A site crowded with acidic and basic side chains, with only small apolar patches between them, asks a binder to bury surface without stranding charges. The target is a Ner winged helix-turn-helix DNA-binding domain-containing protein from Rhodobacterales, and the binder is an antibody Fv. All structures and binding effects described here are computed, not measured.

Target sequence: MLDQNRHKEIKRRLRECGTSITQIARDIGKDQSTVTIVSQGHRKSDPIQRAIAERLGTTAEALFPERYKEENG

Starting Fv: VH: QVQLVQSGSEVKKPGASVKVSCKASGYTFTKSAISWVRQAPGQGLEWMGWIYPYNGNTKYGNNLQGRVTVTTDTSTATAYMEVRSLTSDDTAVYYCARGGSRYRAFSMAVWGQGTLVTVSS VL: DVVMTQSPLSLPVTLGQPASISCRSSQSLSFLGRNTYLNWFQQRPGQSPRRLIYKASNRSSGVPDRFSGSGSGTTFTLKISRVEAEDVGIYYCMQSFHYPLTFGQGTKVEIK

H: and L: mark heavy- and light-chain residues, numbered sequentially along each chain; target residues have no prefix. The starting Fv is the first lead.

## Design 1

H:R104H replaces a CDR-H3 arginine that forms salt bridges with E61 and E70, while L:N35T alters a residue grazing P65. From what the model says, the pair likely has no effect on binding, and neither mutation is kept. The histidine only brushes R50 and E61, suggesting that these salt bridges contribute little net energy.

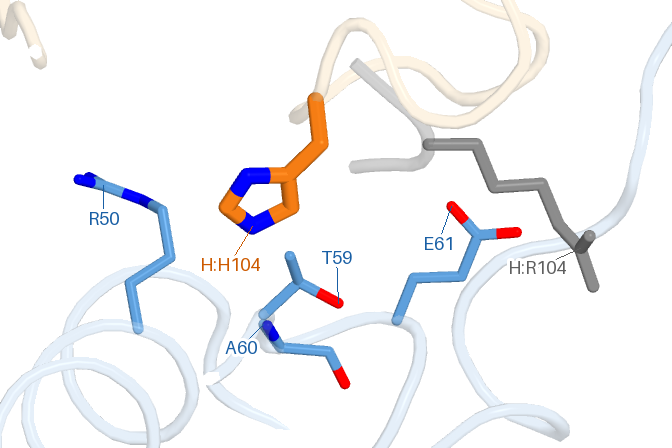
H:R104H near R50, T59 and E61, with the old binder overlaid on the new pose (old side chain gray, new orange, target residues blue). Each close-up shows one of several predicted models, with close polar atoms joined by dashes; the text follows the consensus of the predictions, so the two can differ.

## Design 2

H:Y52R changes a CDR-H2 tyrosine with no steady contact, and H:Y103G removes a ring lying against Y68. The predicted effect on affinity is beneficial, and this becomes the current lead. H:R52 forms a salt bridge with E61 and rests against the like-charged R50, while H:G103 makes a backbone hydrogen bond with K69. Either may outweigh the accompanying loss of the hydrogen bond from L:Y37 to the E61 backbone.

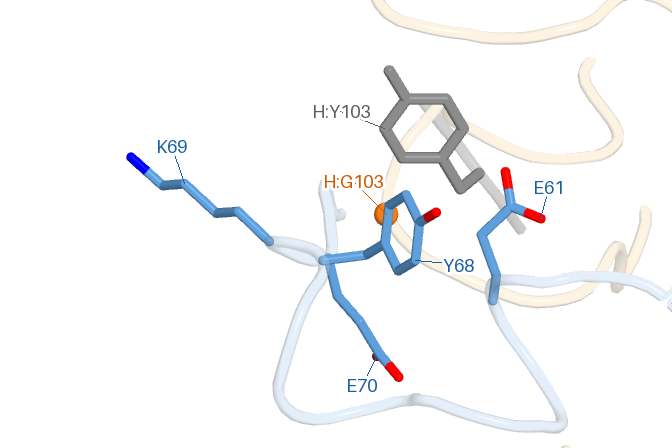
H:Y103G near Y68, K69 and E70, with the old binder overlaid on the new pose.

## Design 3

H:K31T and H:R104L remove positive side chains touching E71 and E70, respectively. Under these mutations, predicted affinity hardly moves, and the lead stands. The threonine loses contact and the leucine settles against T59 and E61. Again, H:104 appears not to need its charge.

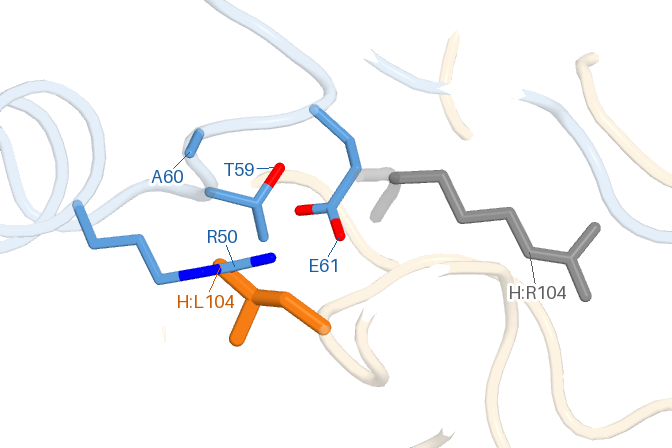
H:R104L near T59, A60 and E61, with the old binder overlaid on the new pose.

## Design 4

L:S30D changes a CDR-L1 serine skimming R13, and L:L32M replaces a leucine resting on N5, R6 and E9. Given both, the lead is predicted to bind worse. The aspartate forms no salt bridge with R13. Methionine keeps the leucine's partners, but L:F31 loses I10, so the loop may sit less snugly.

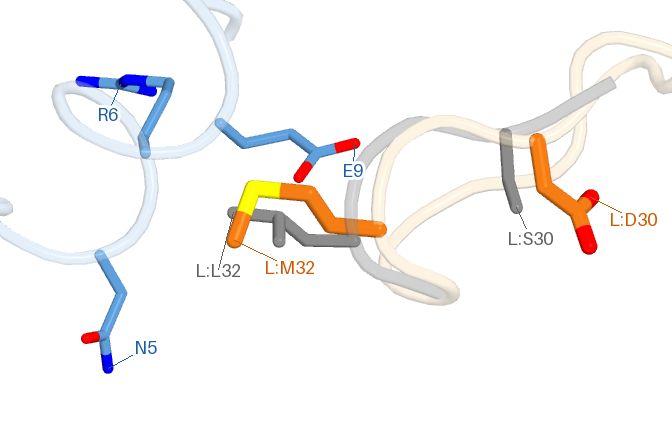
L:L32M and L:S30D, shown with N5, R6 and E9.

## Design 5

H:K31R alters the lysine against E71, and L:Y37V shrinks a tyrosine against A62. Taken together, they appear in the model to disfavor binding. The arginine finds no steady partner, and H:R104 leaves E70. Valine still reaches A62 but may cover it less well than a ring.

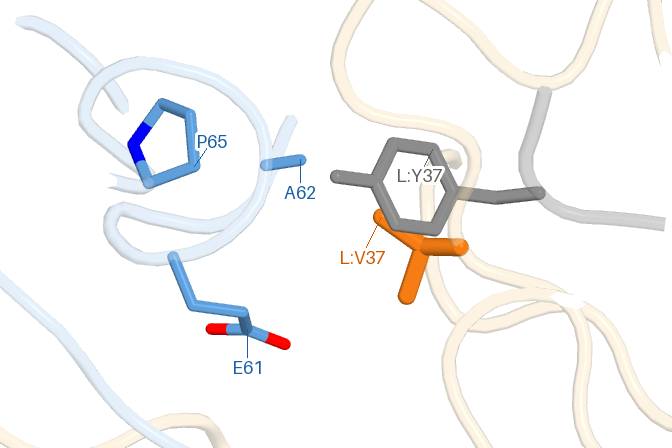
L:Y37V near E61, A62 and P65.

## Design 6

H:R102Y replaces an arginine grazing E61 and Y68, and L:Y37M revisits the tyrosine on A62. Incorporating both is expected to reduce affinity. The new tyrosine merely brushes D46. Methionine contacts E61 and A62, but L:Y99 loses its backbone hydrogen bond with G57. Both non-aromatic substitutions at L:37 thus accompany losses, although neither is tested alone.

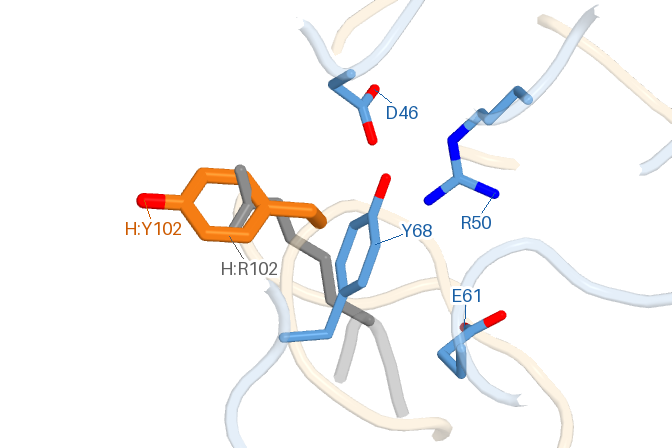
H:R102Y near D46, R50, E61 and Y68.

## Design 7

H:K59R changes a lysine just reaching E54. L:F97Y adds a hydroxyl to a CDR-L3 ring that lies on T58 and A62, at a position whose backbone hydrogen-bonds to T58. From what the model says, the pair likely diminishes binding. Existing contacts persist and the tyrosine gains a hydrogen bond to R13, so the contacts do not explain the decline.

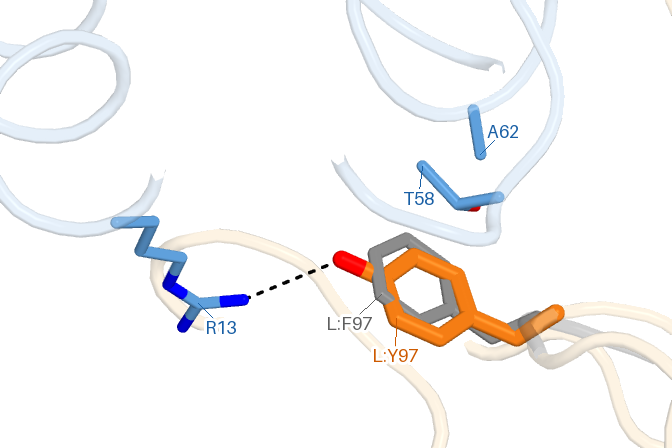
L:F97Y near R13, T58 and A62.

## Design 8

H:S101N enlarges a serine touching E71, and L:F97N removes the ring from T58 and A62. The predicted effect on affinity is strongly detrimental. The complex cannot be placed reliably, leaving new contacts unknown. Loss of the aromatic packing is a plausible but unconfirmed cause.

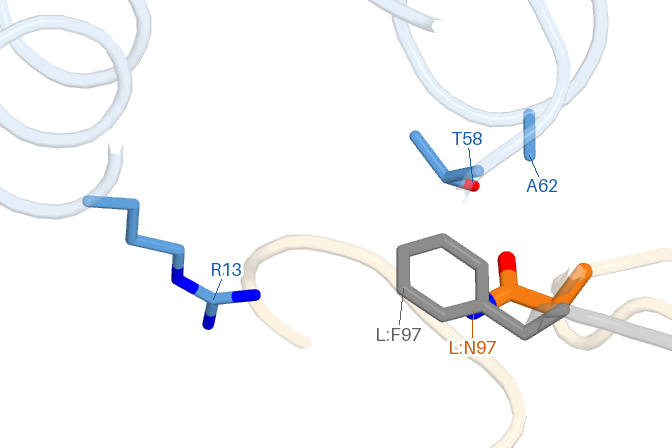
L:F97N near R13, T58 and A62, in an uncertain pose.

## Design 9

H:G100N adds a side chain where there is no steady contact. L:Y99I replaces a tyrosine that rests on T58 and T59 and shares a backbone hydrogen bond with G57. Under these mutations, predicted affinity moves sharply upward, giving a new lead. Isoleucine preserves those interactions and also packs against G57, while H:Y54 gains contact with R50. The asparagine only grazes E71. A compact, branched side chain may fit this target loop better, though the two contributions cannot be separated.

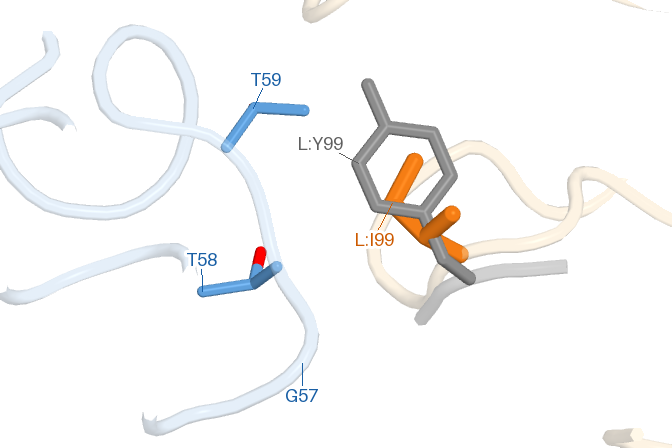
L:Y99I near G57, T58 and T59.

## Design 10

H:R98D reverses a charge paired with E71. L:Y37W enlarges the ring on A62 and removes a hydroxyl, which in the current lead bonds to the A62 backbone. With these mutations, the Fv is predicted to bind better, and both are carried forward. The aspartate has no steady contact, tryptophan stays on A62, and H:G103 gains a backbone hydrogen bond with Y68. Broader aromatic coverage or a repositioned CDR-H3 may offset the lost polar contacts, including one between H:Y54 and R50.

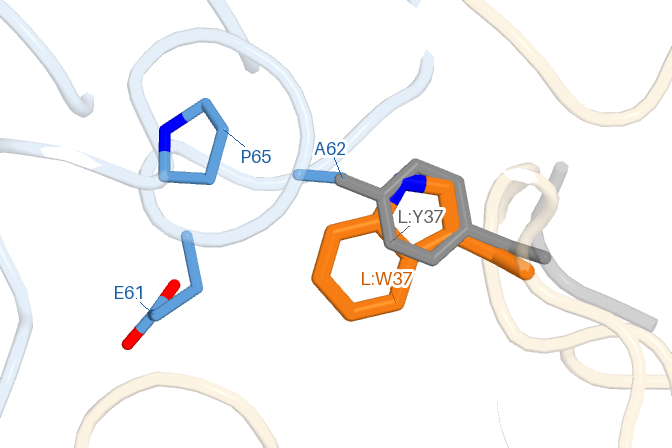
L:Y37W near E61, A62 and P65.

## Design 11

H:R102S shortens an arginine now lying on Y68 and E70. L:F31K replaces a phenylalanine nestled among R6, E9, I10, R13 and L63. Together they appear to disfavor binding strongly in the model, and the pose shifts. Serine only brushes K69, and lysine skims E9 and R13. A charged chain probably cannot substitute for a ring on an apolar patch flanked by arginines.

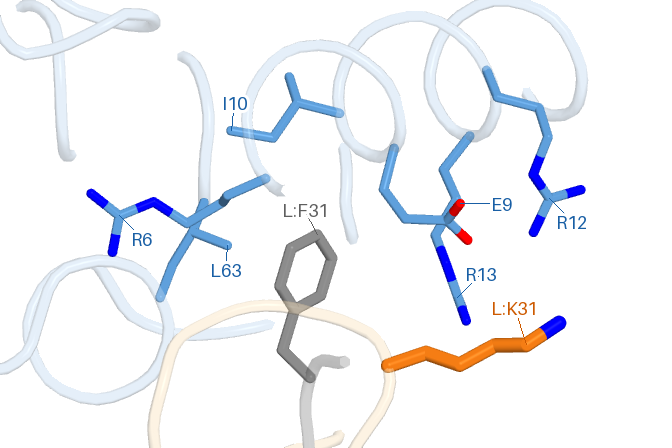
L:F31K near R6, E9, I10, R13 and L63.

## Design 12

H:R52D reverses the charge that pairs with E61 beside R50, and L:L32Y enlarges the leucine on N5, R6 and E9. Incorporating both is predicted to reduce affinity greatly. The pose shifts, although tyrosine retains the leucine's partners. Aspartate pairs with R50 but approaches the acidic D46, and H:Y54 loses its hold on D46. Trading the E61 bridge for this arrangement may be costly.

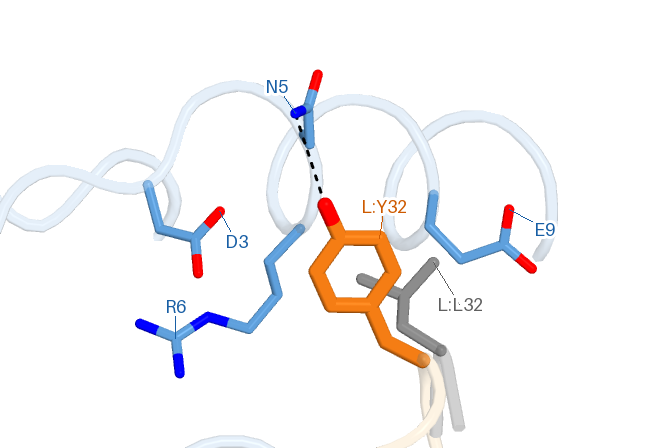
L:L32Y near D3, N5, R6 and E9.

## Design 13

L:F31Y adds a hydroxyl to the ring among R6, E9, I10, R13 and L63, while L:N35S trims the residue grazing P65. From what the model says, the pair likely diminishes binding substantially. Tyrosine hydrogen-bonds to the I10 backbone but loses R13, and the H:G103 bond with Y68 disappears. Serine still grazes P65. As with lysine, added polarity at L:31 may be poorly accommodated.

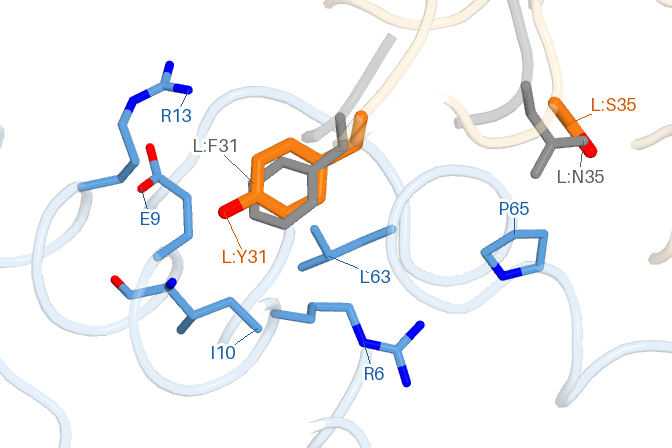
L:F31Y and L:N35S near I10, R13, L63 and P65.

## Design 14

L:R34I removes an arginine that pairs with D3 close to R6, and L:F97Q replaces the ring on T58 and A62. The expected effect on affinity is severely detrimental. Isoleucine makes no steady contact, and glutamine keeps only the backbone hydrogen bond to T58. Losing both a salt bridge and aromatic packing probably outweighs any relief of repulsion from R6.

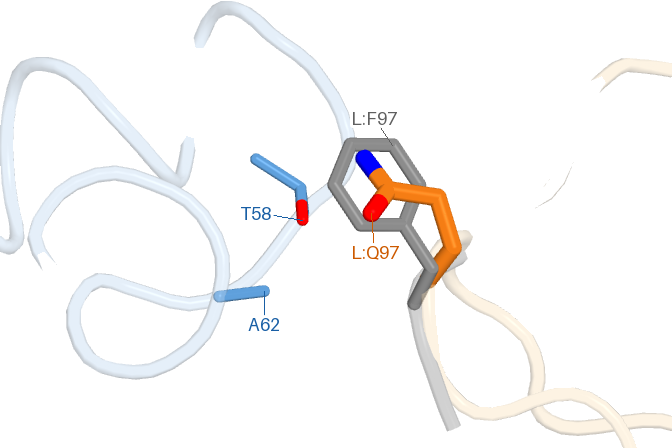
L:F97Q near T58 and A62.

## Design 15

H:S101D places an acid at a position now brushing E70, and L:L32N makes the residue on N5, R6 and E9 polar. Under these mutations, predicted affinity moves downward. Aspartate sits near the like-charged E70, and asparagine retains only E9. Repulsion and reduced packing could each contribute.

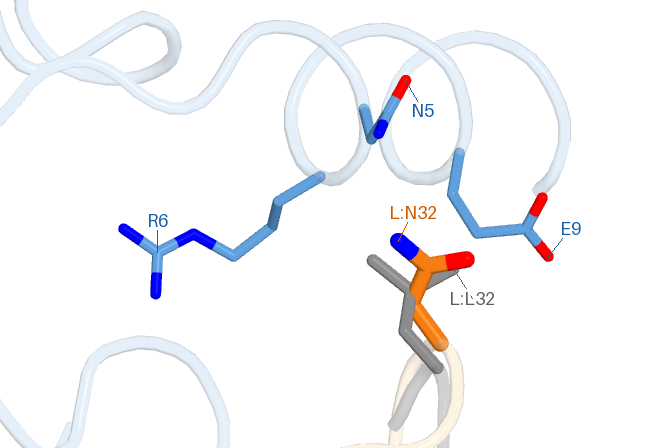
L:L32N near N5, R6 and E9.

## Design 16

H:K31N removes a lysine now paired with E70, and H:W50I replaces a tryptophan against T59. Given both, the lead is expected to bind worse. Neither replacement holds a steady contact, and H:R102 and H:G103 both release Y68. Because the H:31 lysine appeared dispensable in design 3, the tryptophan may matter more, although the lysine then had a different partner.

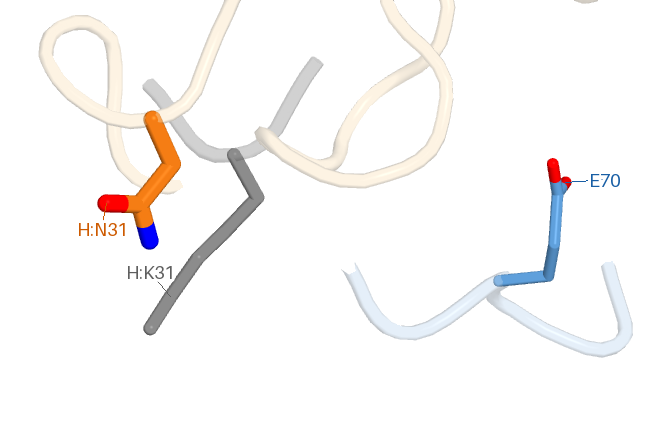
H:K31N near E70.

## What the predictions favor

The best Fv overall is design 10, carrying H:Y52R, H:R98D, H:G100N, H:Y103G, L:Y37W and L:Y99I. It is predicted to bind far better than the starting Fv, and its interface is modelled with confidence.

Final Fv: VH: QVQLVQSGSEVKKPGASVKVSCKASGYTFTKSAISWVRQAPGQGLEWMGWIRPYNGNTKYGNNLQGRVTVTTDTSTATAYMEVRSLTSDDTAVYYCADGNSRGRAFSMAVWGQGTLVTVSS VL: DVVMTQSPLSLPVTLGQPASISCRSSQSLSFLGRNTWLNWFQQRPGQSPRRLIYKASNRSSGVPDRFSGSGSGTTFTLKISRVEAEDVGIYYCMQSFHIPLTFGQGTKVEIK

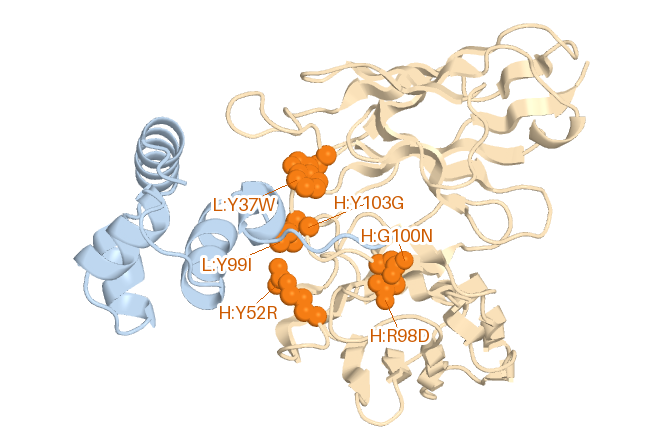
The final complex, with the target pale blue, the binder pale orange and side chains differing from the start as orange spheres.

Because mutations come in pairs, each positional preference is an inference. The predictions favor apolar packing at the core: phenylalanine at L:31 against I10 and L63, leucine at L:32 along N5, R6 and E9, and phenylalanine at L:97 and tryptophan at L:37 over A62. On the G57–T59 loop, they favor isoleucine at L:99, backbone hydrogen bonds from L:97 and L:99, and the rings of H:W50 and H:F106 against T59.

Around this core, the favored arrangement pairs H:R52 with E61, L:R34 with D3 and H:K31 with E70, while H:Y54 bonds to D46 and a glycine at H:103 meets the Y68 backbone. Not every salt bridge appears necessary, since those of H:R104 and H:R98 are given up without a net predicted loss. The changes to avoid are polar groups at L:31 or L:97, even when they add a hydrogen bond, replacement of L:L32, non-aromatic residues at L:37, and acids at H:52 or H:101, where they approach target carboxylates.